# Side chains at an antibody interface with ribosomal protein bS16

A single tryptophan, the only one in the target, sits on a helix at a site rich in arginine and lysine. The target was small ribosomal subunit protein bS16 from Candidatus Tagabacteria, possibly just one domain of it. The binder was an antibody Fv, with its heavy chain (HC) and light chain (LC) each numbered sequentially.

Target: MLKIRLQRVGRSKDPSFRLILTDSRKPPRSGKRLELLGSYDARRGSPQFKTERIKHWLSKGAQTSETANNLLVDAKIIEGKKKKVR

Starting design: VH: QVHLVQSGAEVKEPGSSVTVSCKASGGSLEYVEISWVRQAPGQGLEWMGGIYPDDGQQTSAQRFQGRVTFTADESTTTVYMDLSSLRSDDTAVYYCARTGDDDDDDDDGDYLNALASWGQGTLVTVSS VL: EIVMTQSPATLSLSSGERATLSCRASRSVSIMLAWYQQKPGQAPRLLIYDASKRLTGFSARFAGSGSGTEFTLTISSLQSEDSAIYYCQQIFPVNNLTFGQGTKVEIK

All structures and binding effects here were computed, not measured, and may be mistaken.

## Round 1: HC Y52F

HC Y52, in CDR-H2, hydrogen-bonded to target K50 and lay against target R53. Y52F removed only its hydroxyl. The predicted effect was strongly negative, and the model found no reliable placement for the antibody. In this setting, K50 probably needed the hydroxyl as a polar partner.

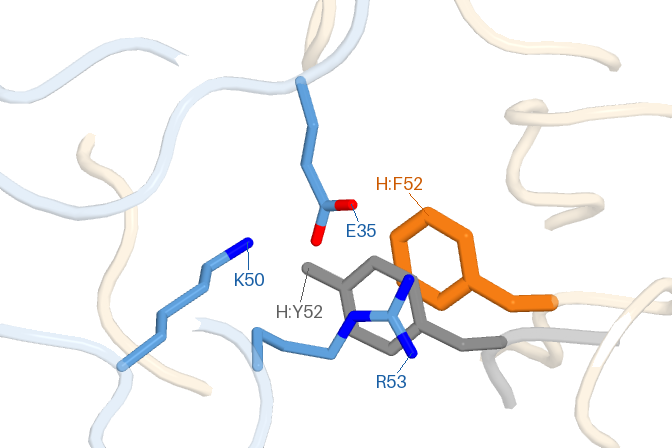
HC Y52F beside target E35, K50 and R53, with the old side chain gray, the new one orange and target residues blue. Throughout, dashed lines are the polar contacts of just the one model drawn; some don't hold up in repeat predictions, and the text doesn't count them.

## Round 2: LC D50Y

LC D50Y replaced a CDR-L2 aspartate that formed a salt bridge with R18, on a target strand. The variant ranked far below the starting design. Its position on the target was uncertain, plausibly because a bulky, neutral ring could not replace the charge pair.

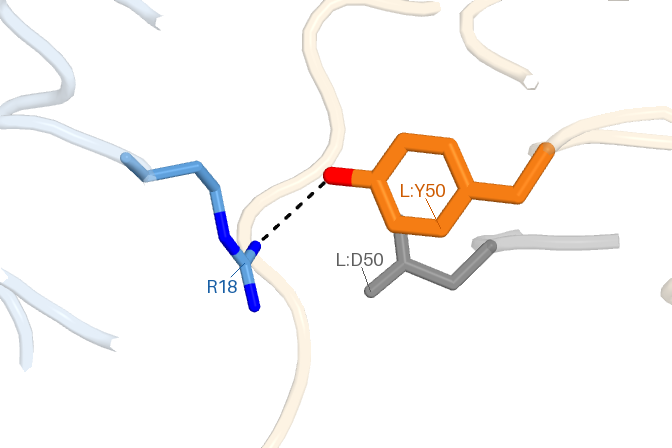
LC D50Y near target R18.

## Round 3: HC Y52L

HC Y52L put leucine in place of the tyrosine touching target K50 and R53. By the model, this design was much less likely to bind. No dependable complex emerged, perhaps because leucine offers neither a hydrogen-bonding group for the lysine nor a flat face for the arginine.

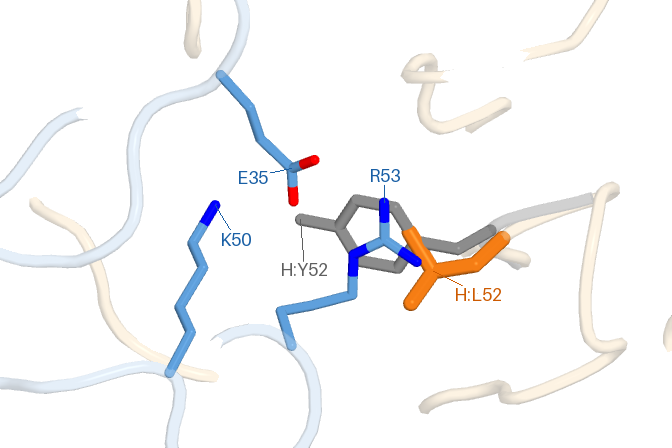
HC Y52L, overlaid on the earlier design's pose, with target E35, K50 and R53.

## Round 4: HC D55E/D108N and LC D50W

HC D55 paired with target R53 and touched H56, HC D108 grazed target R33, and LC D50 paired with target R18. Together, HC D55E/D108N and LC D50W were predicted to be strongly deleterious. The binding arrangement became unclear. Losing the R18 salt bridge would fit round 2, but no substitution could be blamed individually.

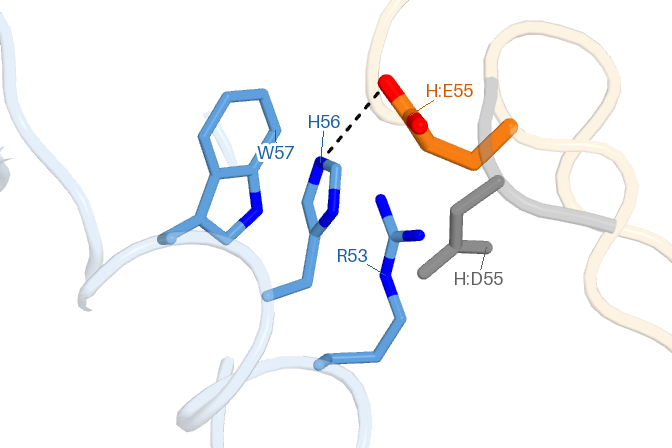
HC D55E with target R53, H56 and W57.

## Round 5: HC Q57Y

HC Q57Y altered a CDR-H2 glutamine that rested against the target helix at E52 and R53 and hydrogen-bonded to their backbone. The predicted effect was neutral, so the starting design was retained. Tyrosine kept the packing without the hydrogen bonds, suggesting that those bonds were replaceable.

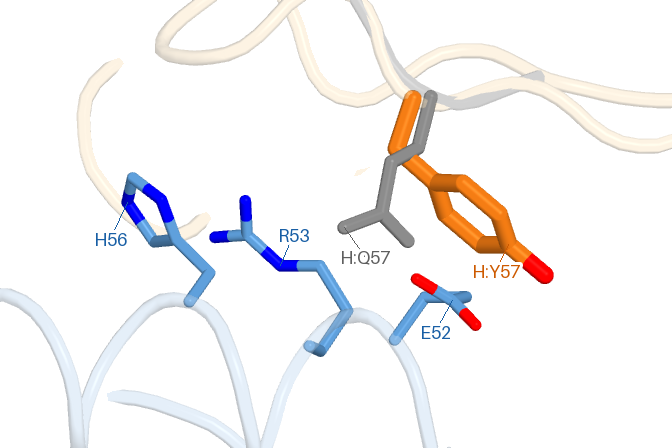
HC Q57Y beside target E52, R53 and H56.

## Round 6: HC Y52V

HC Y52V placed a short, branched side chain where tyrosine had met target K50 and R53. The design ranked far lower. It could not be positioned with confidence, and valine was probably too small and nonpolar to preserve either interaction.

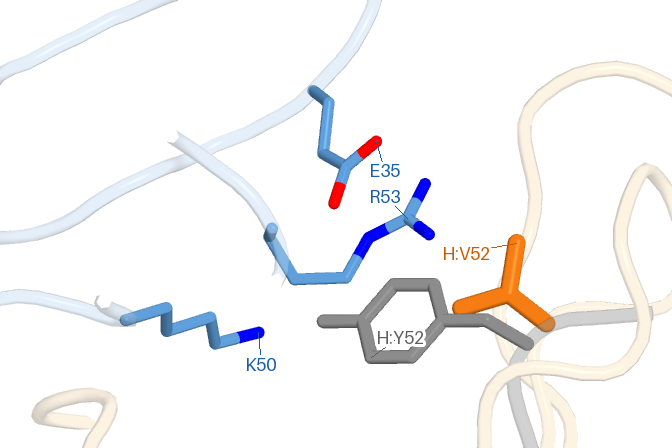
HC Y52V with target E35, K50 and R53.

## Round 7: LC N96L

LC N96L changed a CDR-L3 residue with no persistent target contact. The substitution was predicted to be neutral and was not kept. Leucine also stayed clear of the target, which likely explains the indifference. Elsewhere, HC D54 came close to the similarly charged target E35.

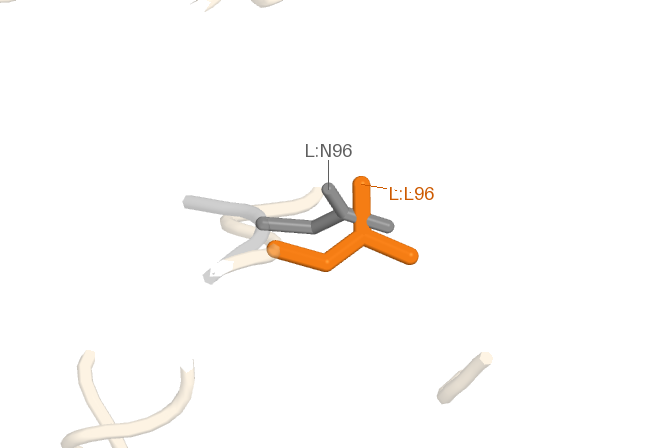
LC N96L, with no target residue close enough to draw.

## Round 8: HC Q57I

HC Q57I exchanged the glutamine bonded to the backbone of target E52 and R53 for isoleucine. The predicted effect was positive, and this became the best design so far. Isoleucine lay against both residues without hydrogen bonding. A compact hydrophobic group may suit the carbon stretches of these charged side chains, although the contacts did not explain its advantage over tyrosine.

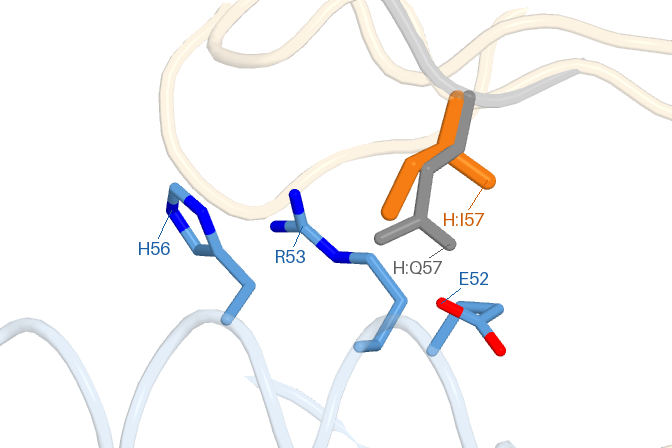
HC Q57I beside target E52, R53 and H56.

## Round 9: HC G109V

HC G109, in CDR-H3, only brushed target R33. With G109V added, the design was more likely to bind, by the model, and the substitution was carried forward. Valine itself made no lasting contact. However, HC Y111 gained a hydrogen bond to target Q7 and packing against I20 and R33, while HC L112 left R33. Replacing a flexible glycine may have favored a loop shape that presented Y111 better.

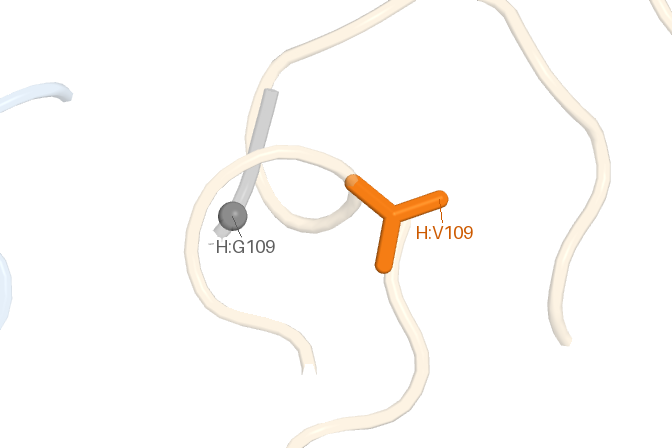
HC G109V, with the old binder overlaid on the new pose and no target residue close enough to draw.

## Round 10: HC Y31I and LC R27L/V94Q

This round combined HC Y31I with LC R27L/V94Q. HC Y31 nestled against target L21, L34 and W57, LC V94 touched target Q48, and LC R27 had no regular partner. The variant ranked lower than the best design so far.

HC I31 lost the hydrophobic patch. LC L27 merely skimmed target R44, as LC Q94 did Q48 and K50, while LC M32 gained contact with target R18. Lost aromatic packing was a plausible cause, though it was not tested alone.

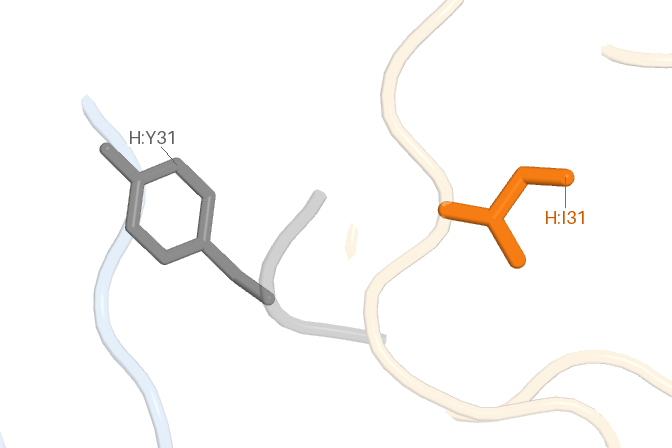
HC Y31I, with the old binder overlaid on the new pose and no target residue close enough to draw.

## Round 11: HC E30Y/Y31E and LC S30L

HC E30 lightly touched target W57, HC Y31 covered the L21, L34 and W57 patch, and LC S30 hydrogen-bonded to target S16. The predicted effect of HC E30Y/Y31E with LC S30L was strongly negative. No trustworthy arrangement was found. Putting a charge against the hydrophobic patch and removing the serine hydroxyl could both have contributed.

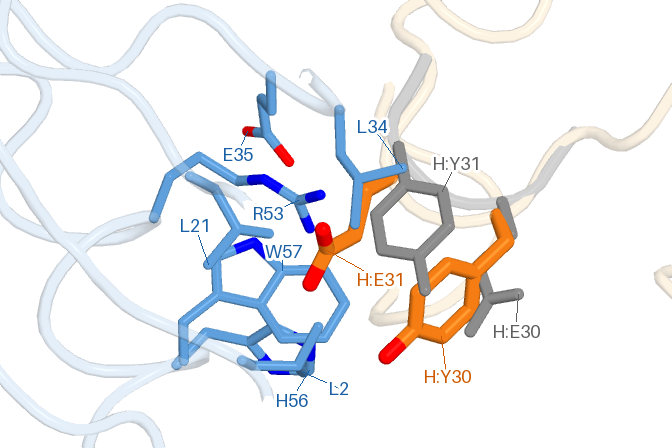
HC E30Y/Y31E, overlaid on the earlier design's pose, with target L2, L21, L34, E35, R53, H56 and W57.

## Round 12: HC Y52F

HC Y52F was tried on the design carrying HC Q57I/G109V, where the tyrosine still bonded to target K50 and touched R53. It ranked far lower. Phenylalanine kept the R53 contact but lost the bond to K50. HC N113 gained contact with target L36, but HC D108 lost a salt bridge to target R33, and HC Y111 lost Q7 and I20. Removing K50's partner apparently unsettled CDR-H3 as well.

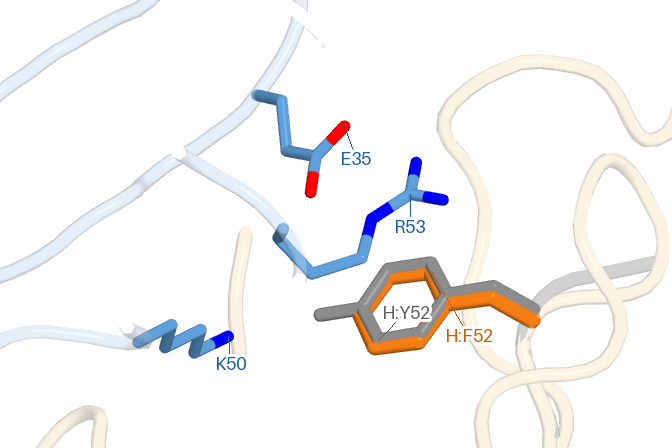
HC Y52F with target E35, K50 and R53.

## Round 13: HC Y52F/D110R and LC P93F

HC Y52F/D110R was combined with LC P93F. HC Y52 engaged target K50 and R53, HC D110 had no stable contact, and LC P93 lay across target L36, G38, S39 and K50. The combination was predicted to be beneficial and became the best design so far.

HC F52 now sat against target E35, K50 and R53, HC R110 grazed G31 and R33, and LC F93 touched Q48. LC M32 gained packing with target R18 and S39, and HC E33 formed a salt bridge with target K50. That carboxylate may have taken over from the missing hydroxyl, which would explain why F52 was tolerated here. No single substitution could be credited with the gain.

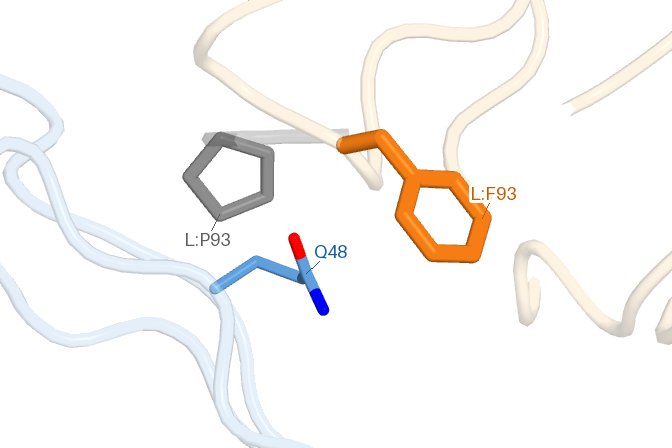
LC P93F near target Q48, with the old binder overlaid on the new pose.

## Round 14: HC N113A

HC N113A shortened a CDR-H3 residue resting on target L36. The ranking was essentially unchanged, and asparagine stayed. Alanine made only marginal contact with L36, so this packing probably contributed little.

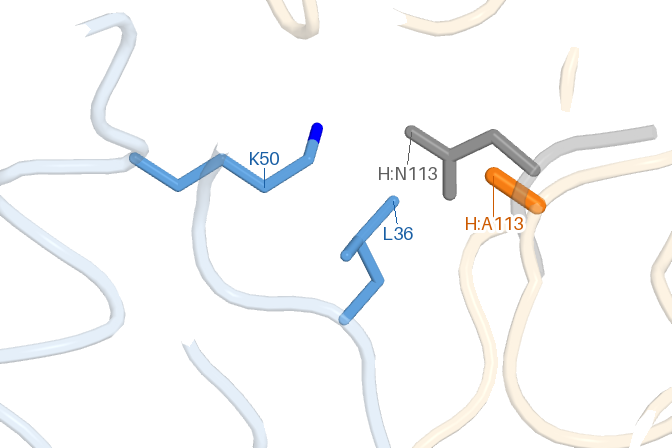
HC N113A with target L36 and K50.

## Round 15: HC E33R

HC E33R reversed the charge of the CDR-H1 residue paired with target K50. By the model, the variant was far less likely to bind. It had no well-defined placement, consistent with an attraction to the lysine turning into repulsion.

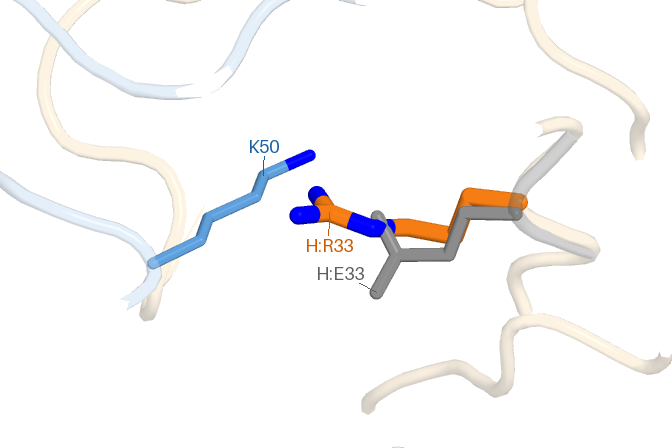
HC E33R, overlaid on the earlier design's pose, near target K50.

## The final design

The best design overall came from round 13 and carried HC Y52F/Q57I/G109V/D110R and LC P93F. It ranked far above the start, with a confidently predicted interface.

Final design: VH: QVHLVQSGAEVKEPGSSVTVSCKASGGSLEYVEISWVRQAPGQGLEWMGGIFPDDGIQTSAQRFQGRVTFTADESTTTVYMDLSSLRSDDTAVYYCARTGDDDDDDDDVRYLNALASWGQGTLVTVSS VL: EIVMTQSPATLSLSSGERATLSCRASRSVSIMLAWYQQKPGQAPRLLIYDASKRLTGFSARFAGSGSGTEFTLTISSLQSEDSAIYYCQQIFFVNNLTFGQGTKVEIK

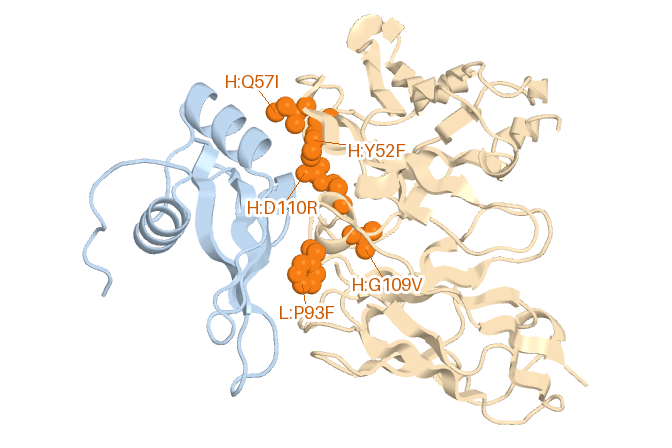
The final complex, with the target pale blue, the binder pale orange and side chains that differ from the start as orange spheres.

## What this target wants

The predictions favored acidic partners for the target's basic residues: HC E33 for K50, LC D50 for R18, HC D54 and D55 for R53, and HC D108 for R33. The evidence was clearest at K50, which appeared to need either the HC Y52 hydroxyl or the HC E33 carboxylate.

Around those pairs, the model favored an aromatic ring at HC 52 and isoleucine at HC 57 against the target helix. Valine at HC 109 was preferred to glycine, apparently by helping HC Y111 reach target Q7. Tyrosine at HC 31, on target L21, L34 and W57, was also supported, though only by combined substitutions. LC F92 and V94 covered the target surface around S39 and Q48, while LC 96 and HC 113 each tolerated the one change tried.

The predictions argued against a positive charge facing K50, an aromatic replacement for the aspartate facing R18, aliphatic residues at HC 52, and removing the hydroxyl there without another partner for K50.